# Substitutions in a minibinder designed against a Nonomuraea acyl carrier protein

The target was an acyl carrier protein from Nonomuraea.

Target sequence: MREASASVRIELESLLGHEIASPSPDVRLFEDLALDSTSLLELLMNLEDNVGIEVDPDEISAEVFATIGSLTDYVEKCLARKTA

Starting binder sequence: SDERQKRWLKVILELARIFLSAAKAKGGEEDREEGIEVYEELLSIAESFSKFEEFREDFEEIYKKYLN

All structures and effects on binding described here were computed rather than measured.

## Round 1: Trp8 to Tyr

Trp8, in the binder's first helix, lay against the target's Leu41, Leu44, Met45, Glu48 and Val55 and hydrogen-bonded to Glu48. Replacing it with Tyr was predicted to weaken binding. The smaller ring kept only the Met45 contact and the hydrogen bond, probably giving up hydrophobic coverage without compensation. The starting design remained the template, the best design so far.

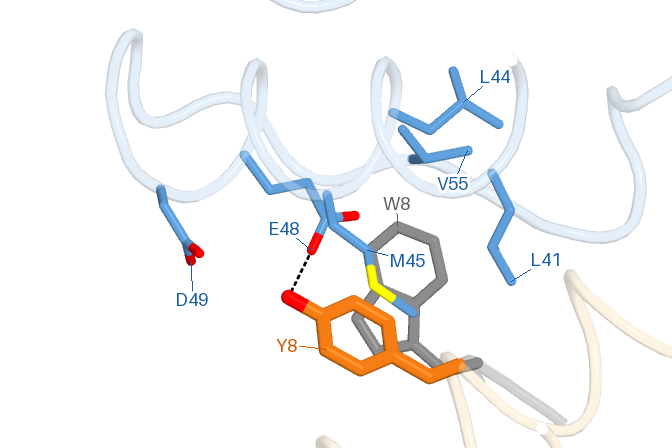
Trp8 to Tyr near target Leu41, Met45 and Glu48, with the old side chain gray, the new one orange and target residues blue. Throughout, dashed lines are the polar contacts of just the one model drawn; the discussion ignores those that don't recur across predictions.

## Round 2: Ile18 to Lys

Binder Ile18, further along the first helix, touched the target's Ile60, Ser61 and Ala62. With Lys there, the modelled interface deteriorated and the substitution was dropped. Lysine reached only Ser61, suggesting that a flexible, charged side chain suited this uncharged surface poorly.

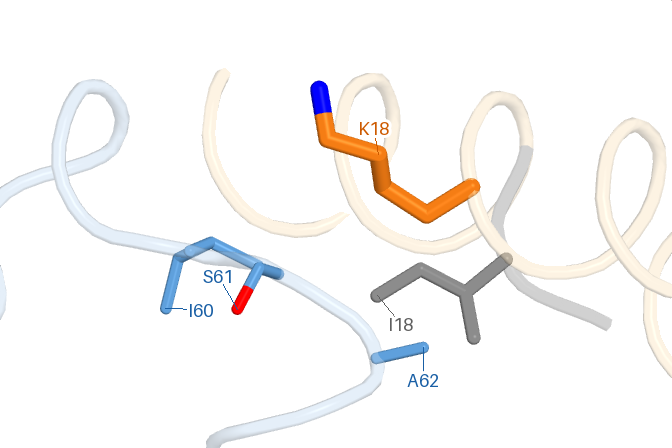
Ile18 to Lys beside target Ile60, Ser61 and Ala62.

## Round 3: Glu14 to Gln

Exchanging first-helix Glu14, which rested on the target's Ile60, for Gln left the score essentially unchanged, and the template stood. Glutamine made the same contact, so the negative charge appeared dispensable.

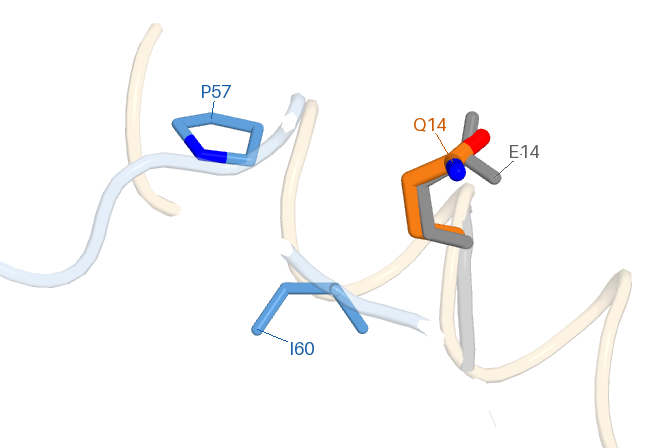
Glu14 to Gln beside target Pro57 and Ile60.

## Round 4: Arg4 to His

Arg4, near the binder's amino terminus, formed a salt bridge with the target's Asp49. His in its place made no appreciable difference to predicted binding and was not adopted. Histidine merely grazed the target's Glu48, implying that the lost bridge had contributed little.

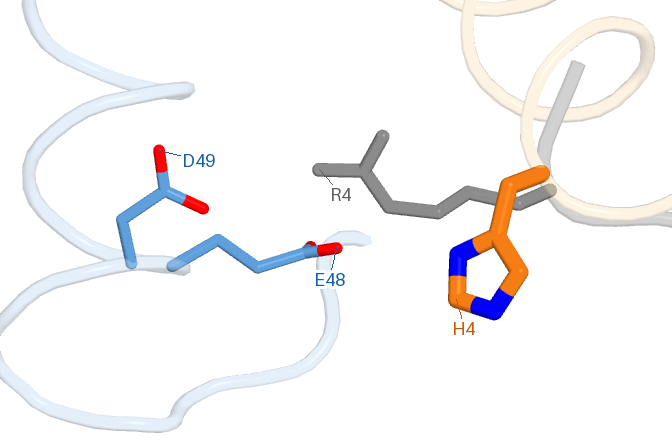
Arg4 to His beside target Glu48 and Asp49.

## Round 5: Trp8 to Val and Glu14 to Trp

Binder Trp8, which covered the target's surface around Leu41 and Met45, became Val, while Glu14, against target Ile60, became Trp. The pair was predicted to destabilize the complex greatly and was discarded. Val8 scarcely reached Leu41 or Met45, whereas Trp14 touched Ile60 and Ser61 and hydrogen-bonded to the Ile60 backbone. Lost coverage at position 8 was a plausible cause, although neither substitution was tested alone.

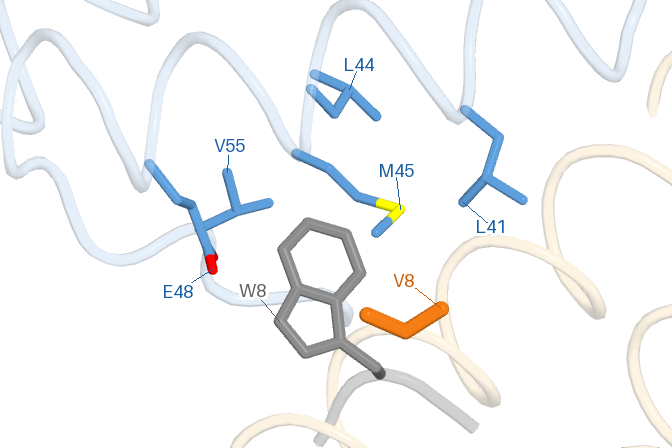
Trp8 to Val among target Leu41, Leu44, Met45, Glu48 and Val55.

## Round 6: Arg7 to Asp and Leu42 to Asn

Binder Arg7 formed salt bridges with the target's Glu48 and Glu54, touched Pro57 and hydrogen-bonded to the Val55 backbone; Leu42, in the binder's second helix, touched target Ser37. Changing them to Asp and Asn, respectively, gave a design level with the template, which was retained. Asp7 kept only the Pro57 contact, but Asn42 hydrogen-bonded to Ser37, and binder Arg4 left Asp49 for the Val55 backbone. These new bonds may have offset the lost bridges.

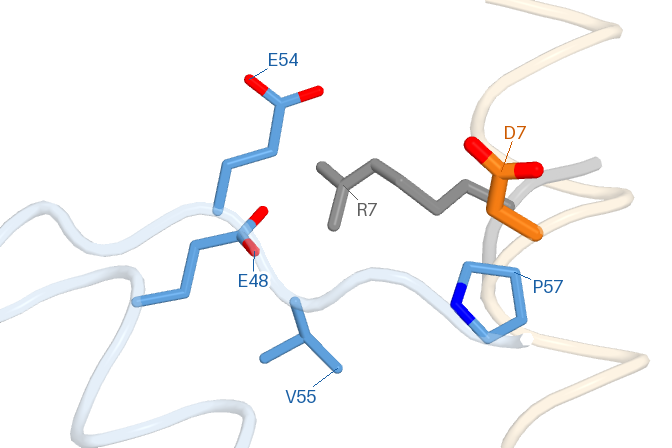
Arg7 to Asp near target Glu48, Glu54, Val55 and Pro57.

## Round 7: Ile18 to Phe and Leu42 to Lys

Phe replaced binder Ile18, which touched the target from Ile60 to Ala62, and Lys replaced Leu42, next to target Ser37. The result was far inferior by the score and was set aside. Phe18 traded the target's Ile60 for Phe30, while Lys42 found no lasting partner. Either the bulky ring or the loss at Ser37 could have been responsible.

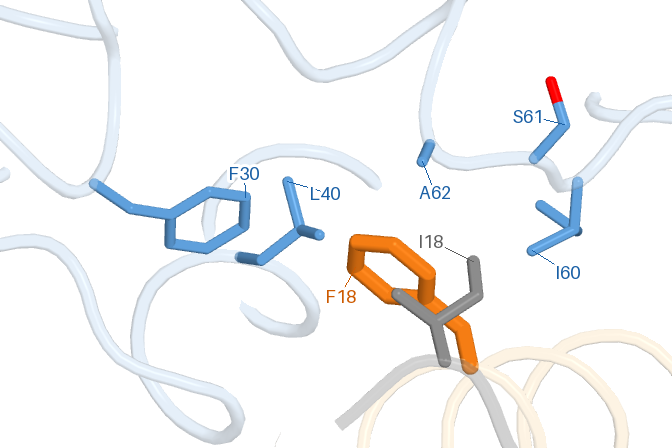
Ile18 to Phe near target Phe30, Ile60, Ser61 and Ala62.

## Round 8: Trp8 to Arg

Binder Trp8, spanning the target's Leu41, Leu44, Met45 and Val55 and bonded to Glu48, was changed to Arg. This was predicted to strengthen binding, and the variant became the template. Arginine kept the Met45 contact and formed salt bridges with Glu48 and Asp49, while binder Val11 gained target Val55 and Glu14 gained Pro57. Pairing with the acidic residues, which Tyr and Val could not do, probably more than repaid the lost hydrophobic contacts.

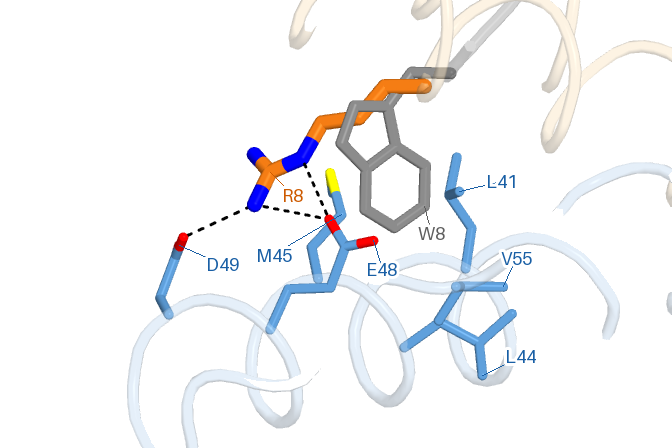
Trp8 to Arg near target Met45, Glu48 and Asp49.

## Round 9: Leu15 to Ile

Leu15, midway along the binder's first helix, met the target's Leu40, Leu41 and Phe65. The modelled interface improved with Ile, which was carried forward. Isoleucine held both leucines and exchanged Phe65 for Ser37, while binder Val11 shifted from target Val55 to Ile60. Branching nearer the backbone may have fitted better, though contacts lost by binder Ile18 and Phe19 left the explanation uncertain.

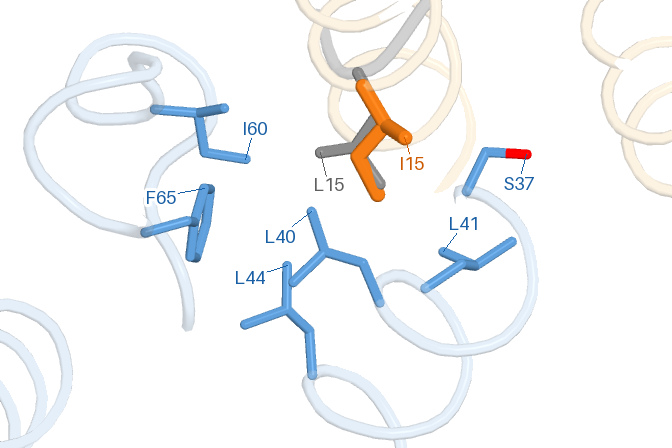
Leu15 to Ile near target Ser37, Leu40, Leu41 and Phe65.

## Round 10: Arg7 to Leu and Lys10 to Pro

Binder Arg7, partner of the target's Glu48, Glu54 and Val55, became Leu, and Lys10, which like Arg7 touched target Pro57, became Pro. Predicted binding weakened sharply, so neither was kept. Leu7 only brushed Pro57, while Pro10 preserved that contact. Because losing Arg7 had been tolerated in round 6, strain from a proline within the helix was a likely, but not isolated, cause.

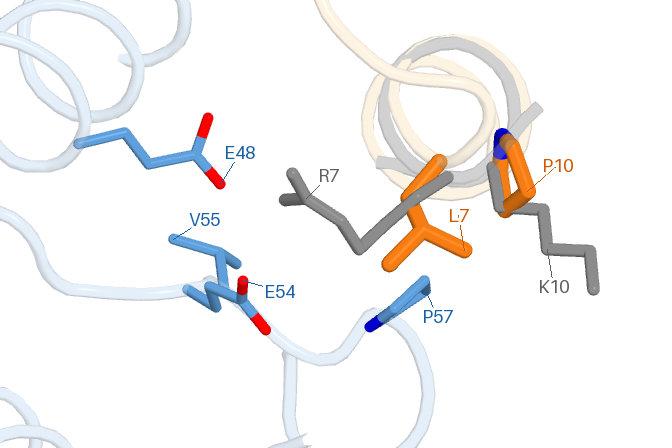
Arg7 to Leu and Lys10 to Pro near target Glu48, Glu54, Val55 and Pro57.

## Round 11: Val11 to Ile and Ser21 to Gly

In the binder's first helix, Val11 touched the target's Pro57 and Ile60, whereas Ser21 had no persistent target contact. Substituting Ile and Gly, respectively, was predicted to stabilize the complex, and both entered the template. Ile11 added target Val55 to the existing contacts; Gly21 stayed off the interface. The extra methylene may have filled a hydrophobic gap, but an indirect effect of glycine could not be excluded.

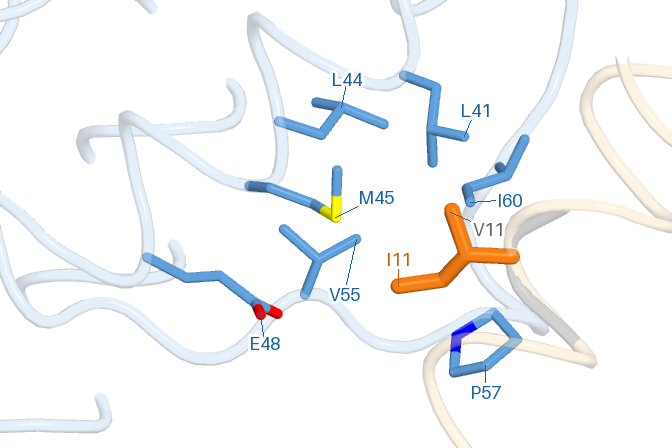
Val11 to Ile near target Val55, Pro57 and Ile60.

## Round 12: Ile18 to Met and Phe19 to Asn

Binder Ile18, now against the target's Ser61, Ala62 and Phe65, became Met, and Phe19, against target Phe30, Asp36 and Ser37, became Asn. This design was inferior by the score and was abandoned. Met18 lost Phe65, and Asn19 retained only Ser37. Leaving both target rings probably outweighed a new salt bridge between binder Lys10 and target Asp58.

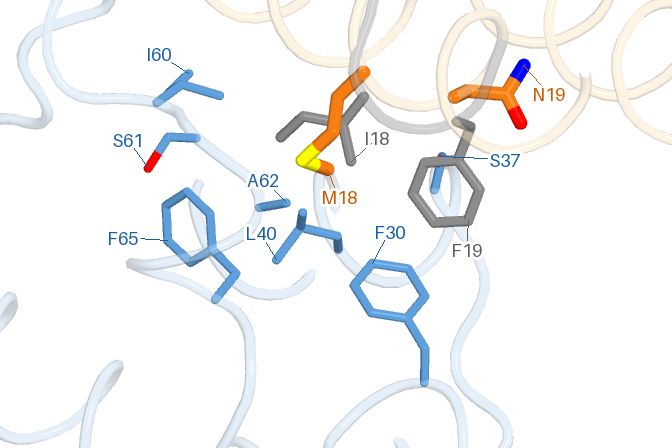
Ile18 to Met and Phe19 to Asn near target Phe30, Ser37, Ala62 and Phe65.

## Round 13: Glu41 to Met

Glu41, in the binder's second helix, only skimmed the target's Ser37 and Thr38. With Met, the modelled interface neither improved nor deteriorated, and the template was unchanged. Methionine settled against Thr38, a contact apparently too peripheral to matter.

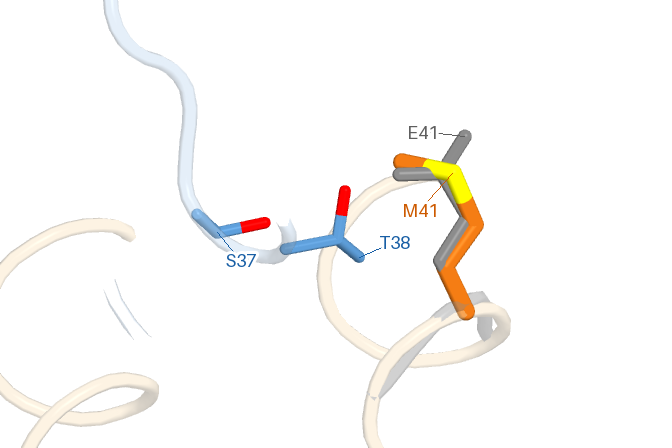
Glu41 to Met beside target Ser37 and Thr38.

## Round 14: Phe19 to Val

Binder Phe19, which touched the target's Phe30, Asp36 and Ser37, was shortened to Val. A large destabilization of the complex was predicted, and Phe stayed. Valine hardly reached Ser37; binder Ile15 also lost target Ser37 and Leu40, and Ile18 lost Phe65. The ring probably both engaged Phe30 and seated its neighbours, although the contacts did not explain why the Asn19 variant had suffered less.

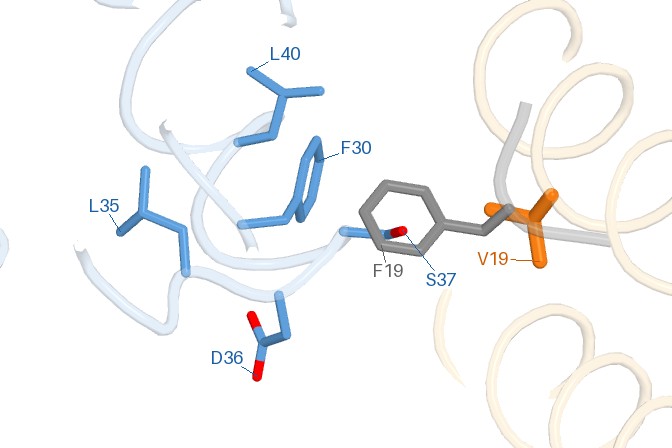
Phe19 to Val near target Phe30, Asp36, Ser37 and Leu40.

## Round 15: Glu14 to Pro

Pro replaced binder Glu14, which by then touched the target's Pro57 and Ile60. The modelled interface deteriorated severely, and the template was kept. Pro14 retained Ile60, but target Pro57 lost contact with binder positions 7, 11 and 14. Since Gln had been tolerated, the likely cause was distortion of the helix by proline, which lacks a backbone amide hydrogen.

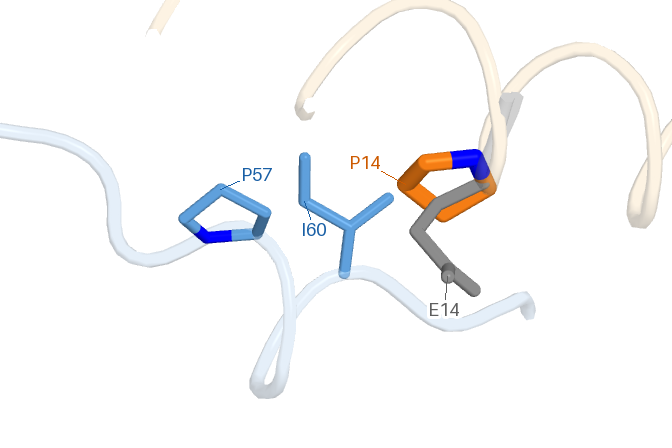
Glu14 to Pro beside target Pro57 and Ile60.

## Round 16: Glu14 to Gln and Ile15 to Leu

Binder Glu14, on the target's Pro57 and Ile60, became Gln, and Ile15, on target Ser37, Leu40 and Leu41, reverted to Leu. The combination was predicted to weaken binding and was not taken up. Gln14 kept the same partners, while Leu15 exchanged Ser37 for Phe65. As Gln alone had been neutral in round 3, the reversion probably accounted for the decline, in agreement with round 9.

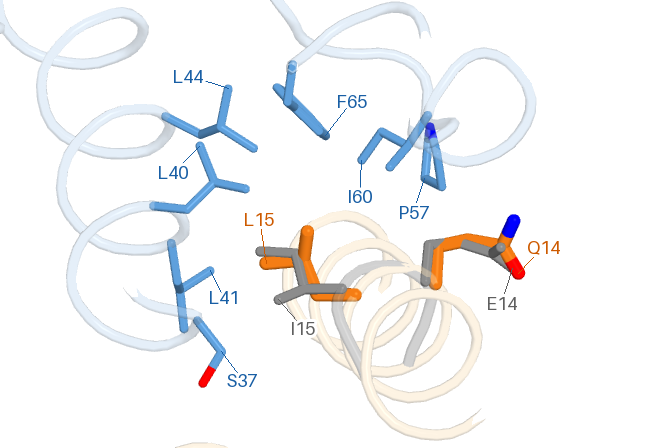
Glu14 to Gln and Ile15 to Leu near target Ser37, Leu40, Pro57, Ile60 and Phe65.

## The final design and the target's preferences

The best design came from round 11 and carried Trp8 to Arg, Val11 to Ile, Leu15 to Ile and Ser21 to Gly. It was far superior to the starting design by the score, and its interface was predicted with confidence.

Final binder sequence: SDERQKRRLKIILEIARIFLGAAKAKGGEEDREEGIEVYEELLSIAESFSKFEEFREDFEEIYKKYLN

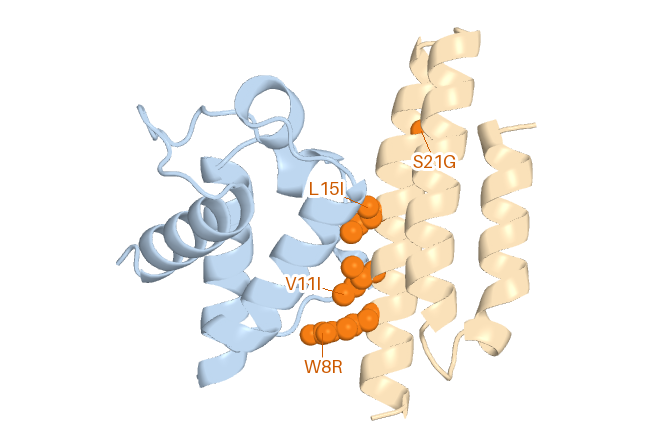
The final complex, with the target pale blue, the binder pale orange and side chains that differ from the start as orange spheres.

The binder's first helix carried most of the interface. The predictions favored Arg at position 8, paired with the target's Glu48 and Asp49; Ile at 15, against target Ser37, Leu40 and Leu41; and the Phe ring at 19, against target Phe30. They also supported Ile at 18, near target Ala62 and Phe65, and Ile at 11, across target Val55, Pro57 and Ile60, although the latter was tested only together with Gly21.

Binder positions 4 and 41 tolerated change, 14 accepted Gln, and Asp7 with Asn42 was neutral. The predictions argued against Tyr at 8, Lys at 18, small side chains at 19 and proline within the first helix. Val8, Phe18, Met18 and Lys42 appeared only in unfavorable pairs, so their individual costs remained unknown.